A protein surface that mixes exposed hydrophobic groups with charged ones poses a chemical problem: a binder has to cover the greasy parts without stranding a charge away from water. The site studied here was such a surface, formed by helices and a loop of a winged helix-turn-helix domain-containing protein from an unclassified Nocardioides. The binder was a nanobody of 121 residues. All structures and effects on binding came from a prediction model's assessment of the interface, and none was measured.

Target sequence: MIEVQDIRLDPVSRRTWRGSKEVVLSRKEFDLVQALMERAGRVVSRDELMREVWHTTFWTSSKTIDVHLGWVRRKLGDDSRHPRLITTIRGEGLRFETEDHSN

Starting nanobody: QVQLQESGGGLVQPGGSLRLSCAASGRISSTYMMSWFRQAPGKEREFVAVATEGGEFTFYADSVQGRFTVSRDDAKNTVYLQMNSLKPEDTAVYYCAIIDRDSLIDDPAYWGQGTQVTVSS

Backbone model:
């Protein structure tokens, strides 16, 4: 069981919750969230995410991650413009925030 | 089988605009993405833009961000690419593609035959 903020993720059962409410993630969405939560507070490069989630070092675009991030944000109730959970660091990667820094 | 038919290519001056269309026919999963790729002579085919189902999310290659707009008409199984502020570097064969939801963007399930876009003075 991994827990960051009010998100809980169980790698064994492959289940995810926000607070008390279960959130159903697709296989790749789950793997993306798990990889980020395991590295919470650190910027994870798109190259690392492609290796960890899609198991590949051969791609021409990292937009696969952006597509799945869009779906993840919607399902977790995160706002891409003012994210509380997953922040995009332009030119570097993604970070799962360890604290909600919004007001 | 799924068939993709692109249209709207042509010759245009730098700074001009073109609108590409791609109609999909055949049996298509409801969870697919529709995308555009391009290939210039002597270069590898590269990603241009993608629209998720219903057009909920759109994403662009950095080289076209702000100039190109992808959109979908799901009732017609058609994807569009509005190309503005065209540059000679945009000269390529443009391909429509269908990508399964869980697949890599770089690994489409179906490809169109391509339409030529030439940006020349």

Residues are numbered sequentially along each chain, without an antibody numbering scheme. Each mutant was compared with its parent, the best design up to that point.

## Mutant 1: position 101

Following the edit of arginine 101 to tryptophan in CDR3, the binder was predicted to bind less tightly. The arginine had formed a salt bridge with target Glu29 and packed on Trp71, although it lay near the like charges of Arg74 and Lys75. Tryptophan hydrogen-bonded to target Ser26, Glu29 and His68 and packed on Glu29, Val67, His68 and Trp71. These broader contacts may not have repaid the lost salt bridge.

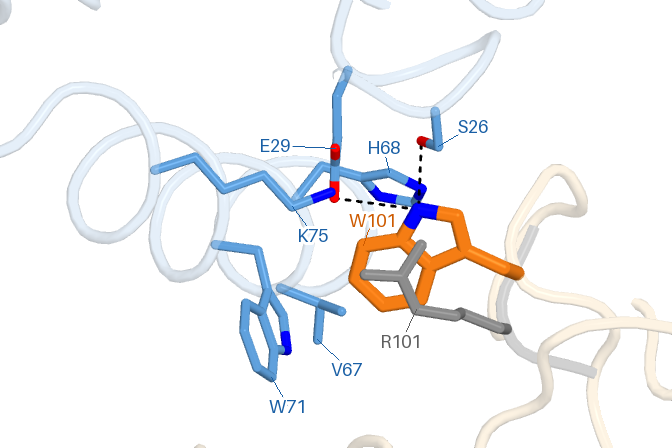
Arginine 101 to tryptophan near target Glu29, His68 and Trp71, with the old side chain gray, the new one orange and target residues blue. The close-ups each come from a single predicted structure, whose polar contacts are dashed; the text follows the consensus of the predictions, so the two can differ.

## Mutant 2: positions 52 and 106

For the mutant combining threonine 52 to alanine in CDR2 with aspartate 106 to asparagine in CDR3, predicted binding deteriorated sharply. Thr52 had packed on target Trp71, while Asp106 had hydrogen-bonded to the target loop at Thr60 and Ser61. The mutant could not be placed reliably. Alanine offers less packing surface and asparagine is a weaker hydrogen-bond acceptor, so either could have been responsible.

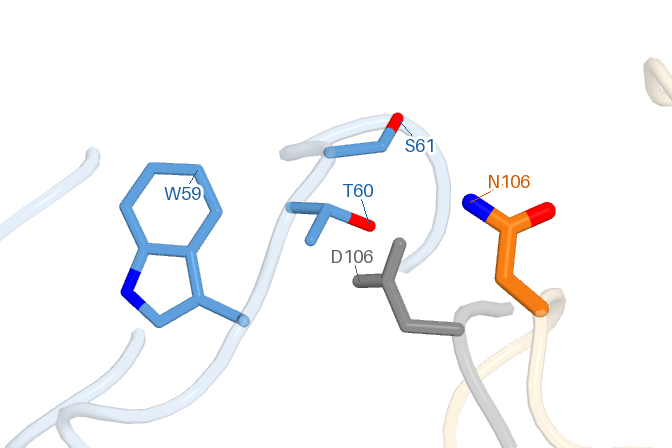
Aspartate 106 to asparagine beside target Trp59, Thr60 and Ser61.

## Mutant 3: positions 59 and 101

When phenylalanine 59 went to isoleucine in CDR2 and arginine 101 to leucine, computed binding went far down. Phe59 had rested on target Asp66 and Val67, and Arg101 had paired with target Glu29. No dependable pose emerged, and the loss of a flat ring could not be separated from the loss of a charge.

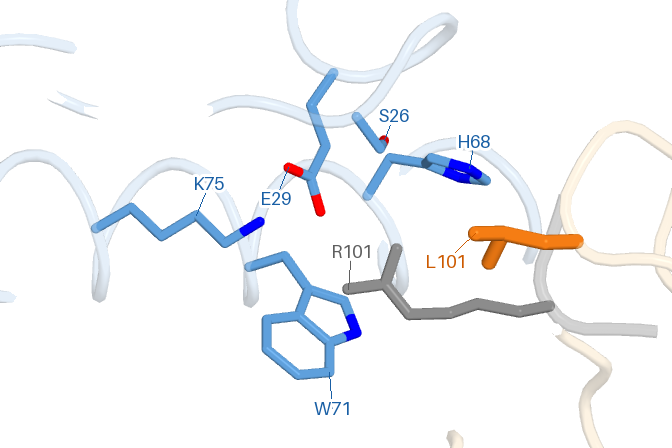
Arginine 101 to leucine near target Glu29, His68 and Trp71.

## Mutant 4: position 56

Carrying glutamate 56 to aspartate in CDR2, the nanobody was a weaker predicted binder than the parent. Both acids formed a salt bridge with target Arg74. In CDR3, Asp102 gained a backbone hydrogen bond to target Trp54, but Leu104 left target Thr56 and Asp106 lost its bond to the backbone of target Thr60. The shorter side chain may have preserved its ion pair at the expense of fit elsewhere.

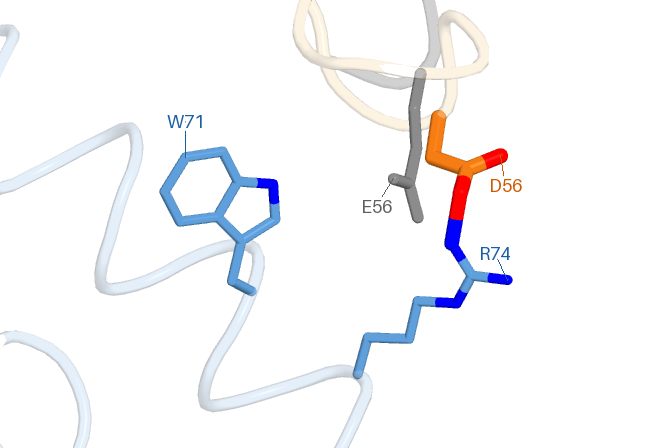
Glutamate 56 to aspartate beside target Trp71 and Arg74.

## Mutant 5: position 105

After the edit of isoleucine 105 to tyrosine in CDR3, the binder was expected to bind much less tightly. Ile105 had packed on target Lys63 and Thr64, with a backbone hydrogen bond to Thr64. The model could not settle on a pose with tyrosine, whose long ring was probably too bulky so close to the helix.

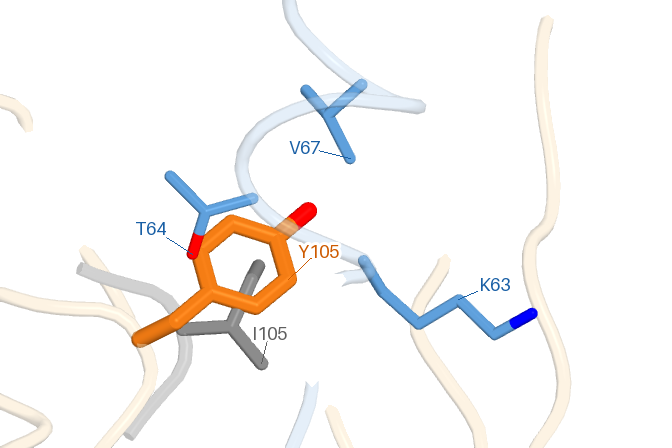
Isoleucine 105 to tyrosine, laid onto the parent's pose, with target Lys63, Thr64 and Val67.

## Mutant 6: position 53

For glutamate 53 to phenylalanine in CDR2, predicted binding improved. Neither residue held a steady contact with the target, but the surrounding interface rearranged. Binder Val50 now packed on target Trp71, binder Thr58 made a backbone hydrogen bond to that same tryptophan, and binder Phe57 reached target Lys75. Meanwhile binder Met33 in CDR1 exchanged target Val67 for Trp71, and binder Glu56 gave up its salt bridge with Arg74.

The benefit therefore seemed indirect, perhaps a better seating of CDR2 around the target's indole ring. This mutant became the parent.

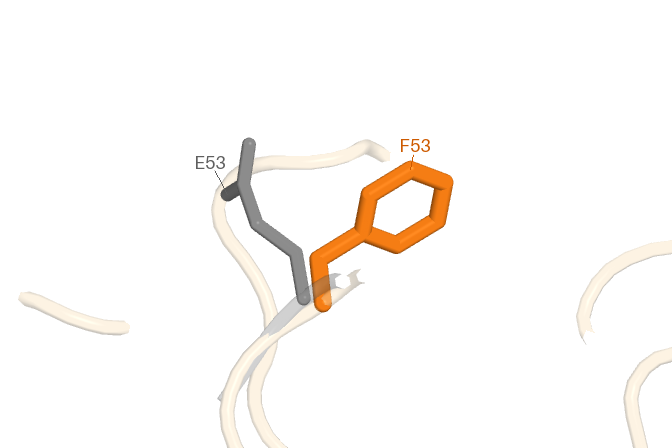
Glutamate 53 to phenylalanine, with the old binder laid onto the new pose and no target residue close enough to draw.

## Mutant 7: position 33

With methionine 33 changed to histidine, modelled binding dropped steeply. Methionine had packed on target Trp71, whereas histidine only grazed Val67. The pose shifted: binder Val50, Thr52 and Phe57 all left Trp71, although Phe53 reached it and Glu56 regained its salt bridge. A flexible, nonpolar methionine can mould itself to an aromatic ring, and the more polar histidine apparently could not take its place.

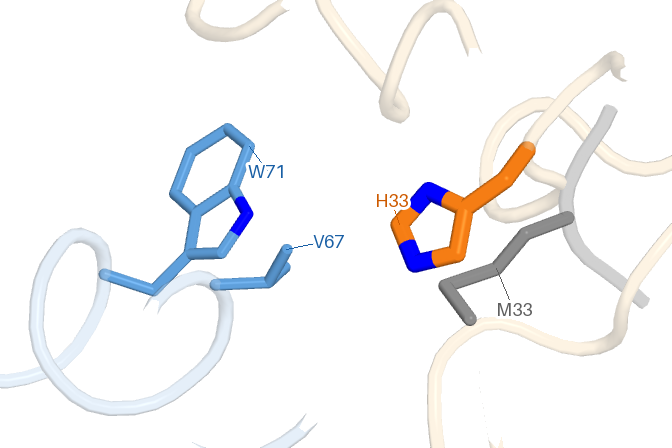
Methionine 33 to histidine near target Val67 and Trp71.

## Mutant 8: positions 58 and 105

Bearing threonine 58 to valine in CDR2 and isoleucine 105 to leucine, the nanobody was a far weaker predicted binder. Leucine kept the isoleucine's packing on target Lys63, Thr64 and Val67 and its backbone hydrogen bond. Valine lost the backbone hydrogen bond that Thr58 had made to target Trp71. Since valine has the same backbone groups, this suggested a local displacement, though neither edit was tested alone.

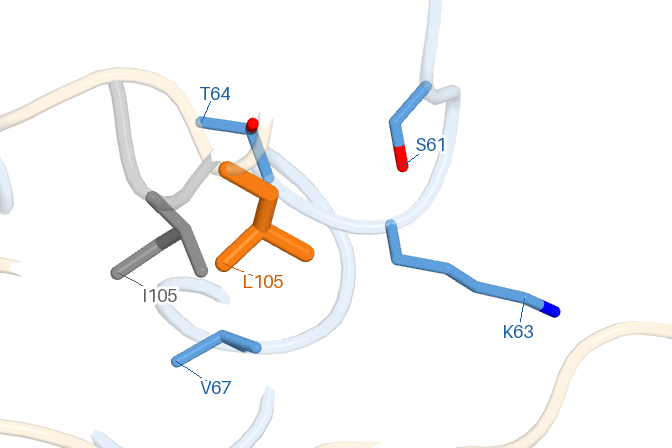
Isoleucine 105 to leucine against target Lys63, Thr64 and Val67.

## Mutant 9: positions 103 and 105

Following serine 103 to threonine in CDR3, together with isoleucine 105 to leucine, the binder was predicted to hold the target much less tightly. Ser103 had only brushed target Trp54, while Ile105 had lain firmly against the helix. No reliable complex was obtained. The leucine shared with mutant 8 came under suspicion, but an added branch at position 103 could also have strained the loop.

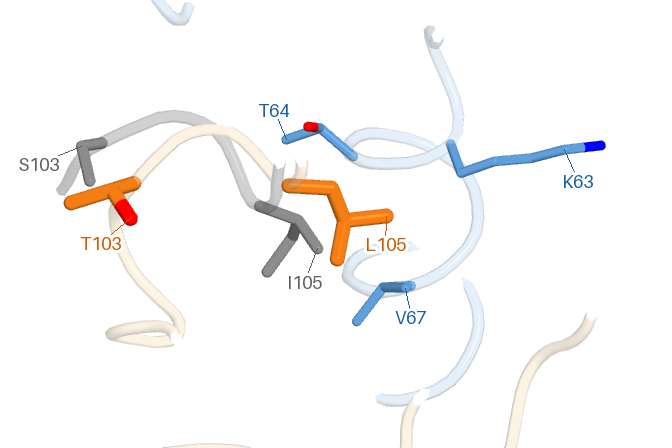
Isoleucine 105 to leucine and serine 103 to threonine, with target Lys63, Thr64 and Val67.

## Mutant 10: position 100

For aspartate 100 to leucine in CDR3, computed binding deteriorated greatly. The aspartate had no steady target contact, yet the mutant's placement became uncertain. Contacts did not explain this result; an acid here may have helped to shape the loop.

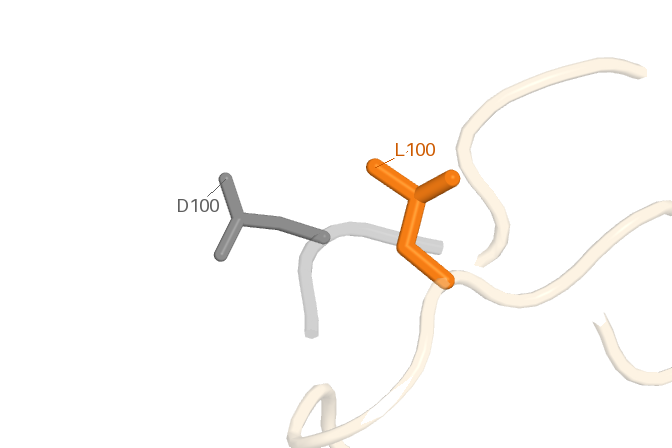
Aspartate 100 to leucine, with no target residue close enough to draw.

## Mutant 11: position 105

When isoleucine 105 became proline, predicted binding fell a long way. The isoleucine had supplied both packing and a backbone hydrogen bond to target Thr64, and the mutant had no convincing pose. Proline lacks an amide hydrogen and restricts the backbone. Taken with the tyrosine result, this suggested a position with strict demands on shape.

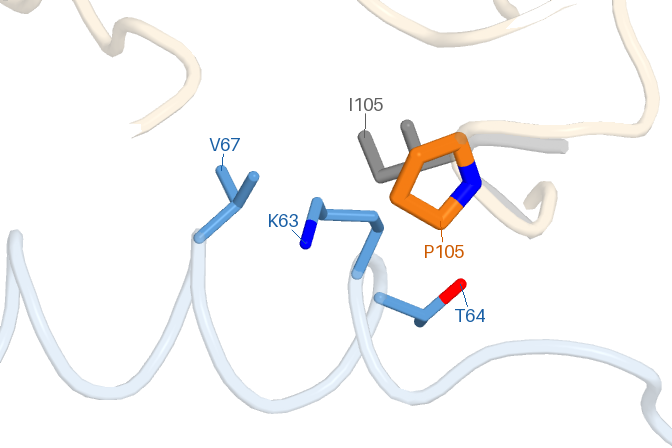
Isoleucine 105 to proline, laid onto the parent's pose, with target Lys63, Thr64 and Val67.

## Mutant 12: positions 59 and 104

Carrying phenylalanine 59 to histidine and leucine 104 to tyrosine in CDR3, the nanobody was expected to be a much weaker binder. Phe59 had covered target Asp66, Val67 and Trp71, and Leu104 had nestled against target Trp54, Thr56 and Thr64. The model found no trustworthy arrangement. Both edits brought polar groups into packing positions, and tyrosine also added bulk, so the cause remained ambiguous.

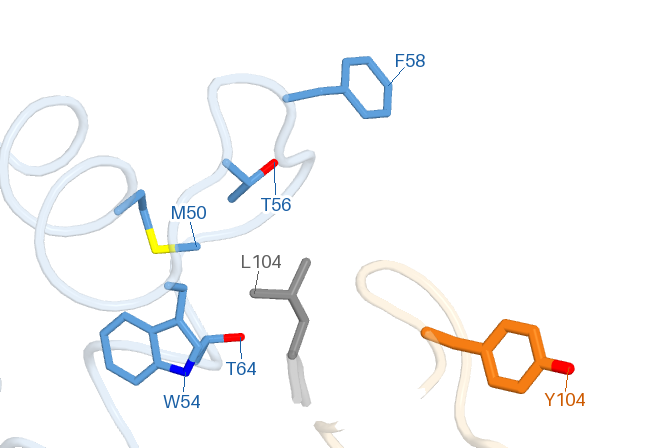
Leucine 104 to tyrosine, laid onto the parent's pose, near target Trp54, Thr56 and Thr64.

## Mutant 13: positions 101 and 103

After arginine 101 to glutamate and serine 103 to glycine, the binder was predicted to bind more tightly. In this parent, Arg101 no longer paired with target Glu29 and merely skimmed Ser26, Lys28 and His68. Glutamate packed on target Arg27 and formed a salt bridge with it, while glycine, like serine, hardly touched Trp54. Binder Ile105 gained contact with target His68, and Leu104 lost Thr64.

Placing an acid beside a basic patch was a plausible source of the gain, but glycine's flexibility could also have contributed. Both edits were carried forward.

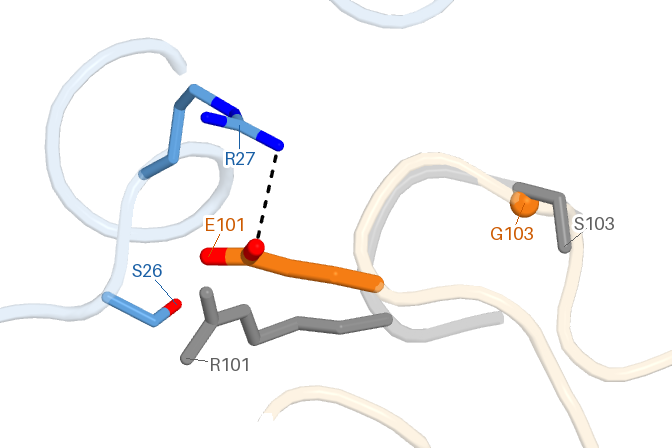
Arginine 101 to glutamate and serine 103 to glycine, with target Ser26 and Arg27.

## Mutant 14: position 50

For valine 50 to glycine in CDR2, modelled binding worsened severely. Valine had packed on both target Val67 and Trp71, and without it the binder could not be positioned with confidence. Removing the side chain probably left a hole in the middle of the hydrophobic contact.

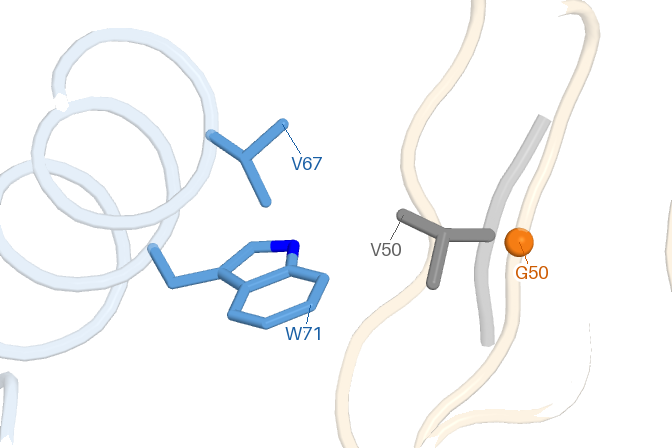
Valine 50 to glycine, laid onto the parent's pose, with target Val67 and Trp71.

## Mutant 15: positions 100 and 107

With aspartate 100 changed to glutamate and aspartate 107 to asparagine, both in CDR3, predicted binding went up. Neither position contacted the target steadily before or after, so contacts offered no explanation. Unlike leucine, glutamate preserved the charge at position 100, but the credit could not be divided between the edits. This mutant became the parent.

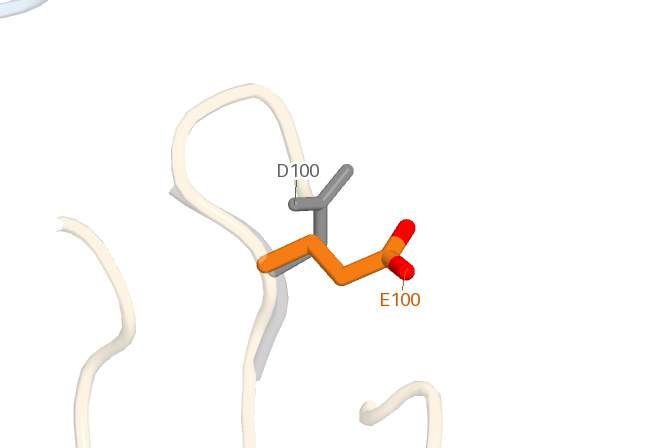
Aspartate 100 to glutamate, with no target residue close enough to draw.

## Mutant 16: position 59

Bearing phenylalanine 59 to arginine, the nanobody was a far weaker predicted binder than the parent. Arginine still packed on target Val67 and Trp71, but lost the contact with Asp66 and formed no salt bridge to it. New CDR3 packing on target Trp59 and Ser61 did not compensate. With the isoleucine and histidine mutants, each of which carried a second edit, this suggested a preference for a nonpolar aromatic ring.

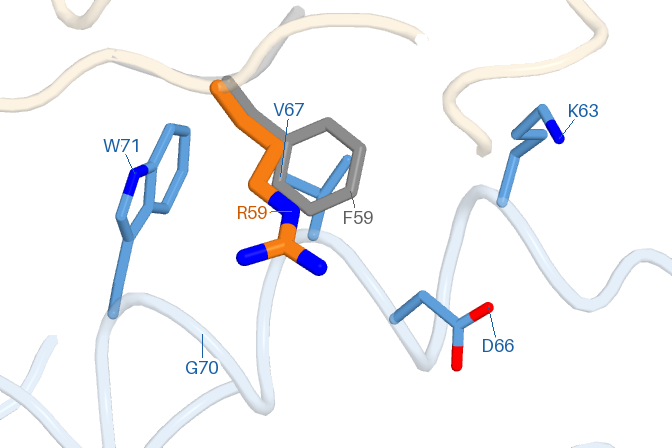
Phenylalanine 59 to arginine near target Asp66, Val67 and Trp71.

## Mutant 17: positions 103 and 104

Following glycine 103 to isoleucine and leucine 104 to valine, the binder was expected to bind much less tightly. Gly103 had lain at the fringe of target Trp54, and Leu104 had packed on target Trp54 and Thr56. The mutant's pose was unresolved. Two adjacent β-branched residues may have stiffened the loop, or valine may have been too short to reach.

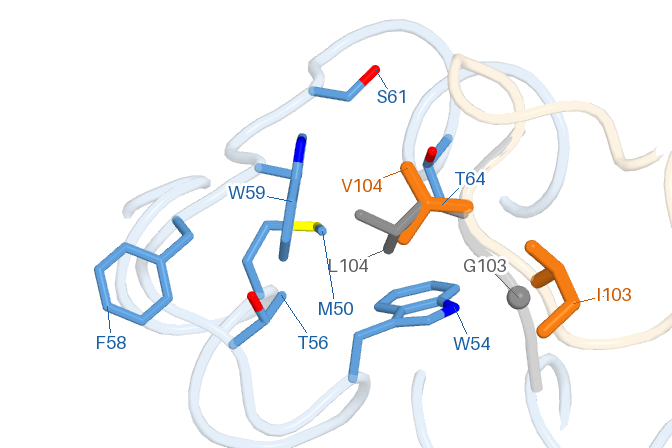
Leucine 104 to valine and glycine 103 to isoleucine, near target Trp54, Thr56 and Phe58.

## Mutant 18: position 33

For methionine 33 to threonine, computed binding declined steeply. Methionine had rested on target Trp71, and the threonine mutant yielded no credible pose. As with histidine, a shorter and more polar side chain seemed a poor substitute against this ring.

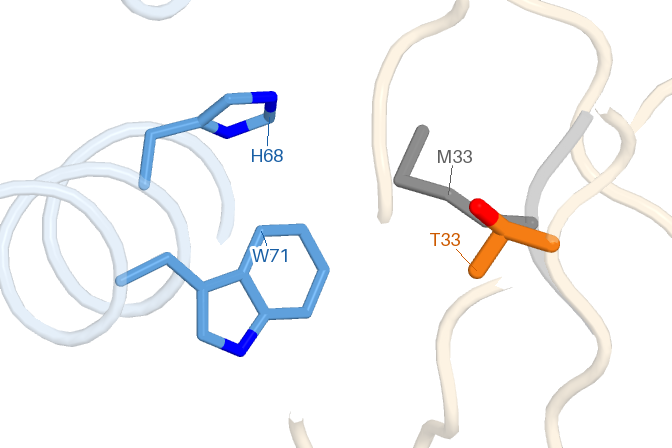
Methionine 33 to threonine near target His68 and Trp71.

## The resulting design

The best design overall was mutant 15, with a confidently modelled interface and far better predicted binding than the start. It carried glutamate 53 to phenylalanine, aspartate 100 to glutamate, arginine 101 to glutamate, serine 103 to glycine and aspartate 107 to asparagine.

Final nanobody: QVQLQESGGGLVQPGGSLRLSCAASGRISSTYMMSWFRQAPGKEREFVAVATFGGEFTFYADSVQGRFTVSRDDAKNTVYLQMNSLKPEDTAVYYCAIIEEDGLIDNPAYWGQGTQVTVSS

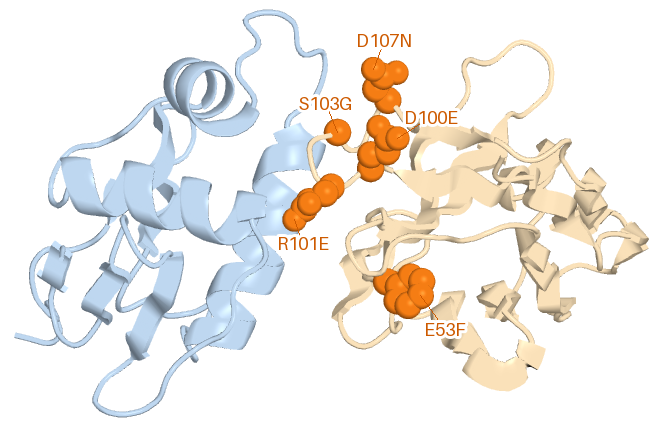
The whole final complex, with the target pale blue, the binder pale orange and side chains that differ from the start as orange spheres.

The predictions favored close, largely nonpolar packing around target Val67 and Trp71. The binder provided it through a flexible Met33, a compact Val50 and Thr52, and the rings of Phe57 and Phe59, supported by a backbone hydrogen bond from Thr58. Nearby, framework Phe47 covered target Lys63.

In CDR3, they favored aliphatic side chains of particular shapes: Ile105 against target Lys63, Thr64 and Val67, and Leu104 against target Trp54 and Thr56. Acids suited the edges, where binder Glu101 and Asp102 paired with target Arg27 and binder Asp106 hydrogen-bonded to target Ser61. Away from steady contact, the preferred design had phenylalanine at 53, an acid at 100, glycine at 103 and asparagine at 107, although only the phenylalanine was introduced alone.

The changes to avoid, by these predictions, were polar or charged replacements at binder positions 33 and 59, removal of the side chain at 50, leucine at 100, and a bulky ring or proline at 105.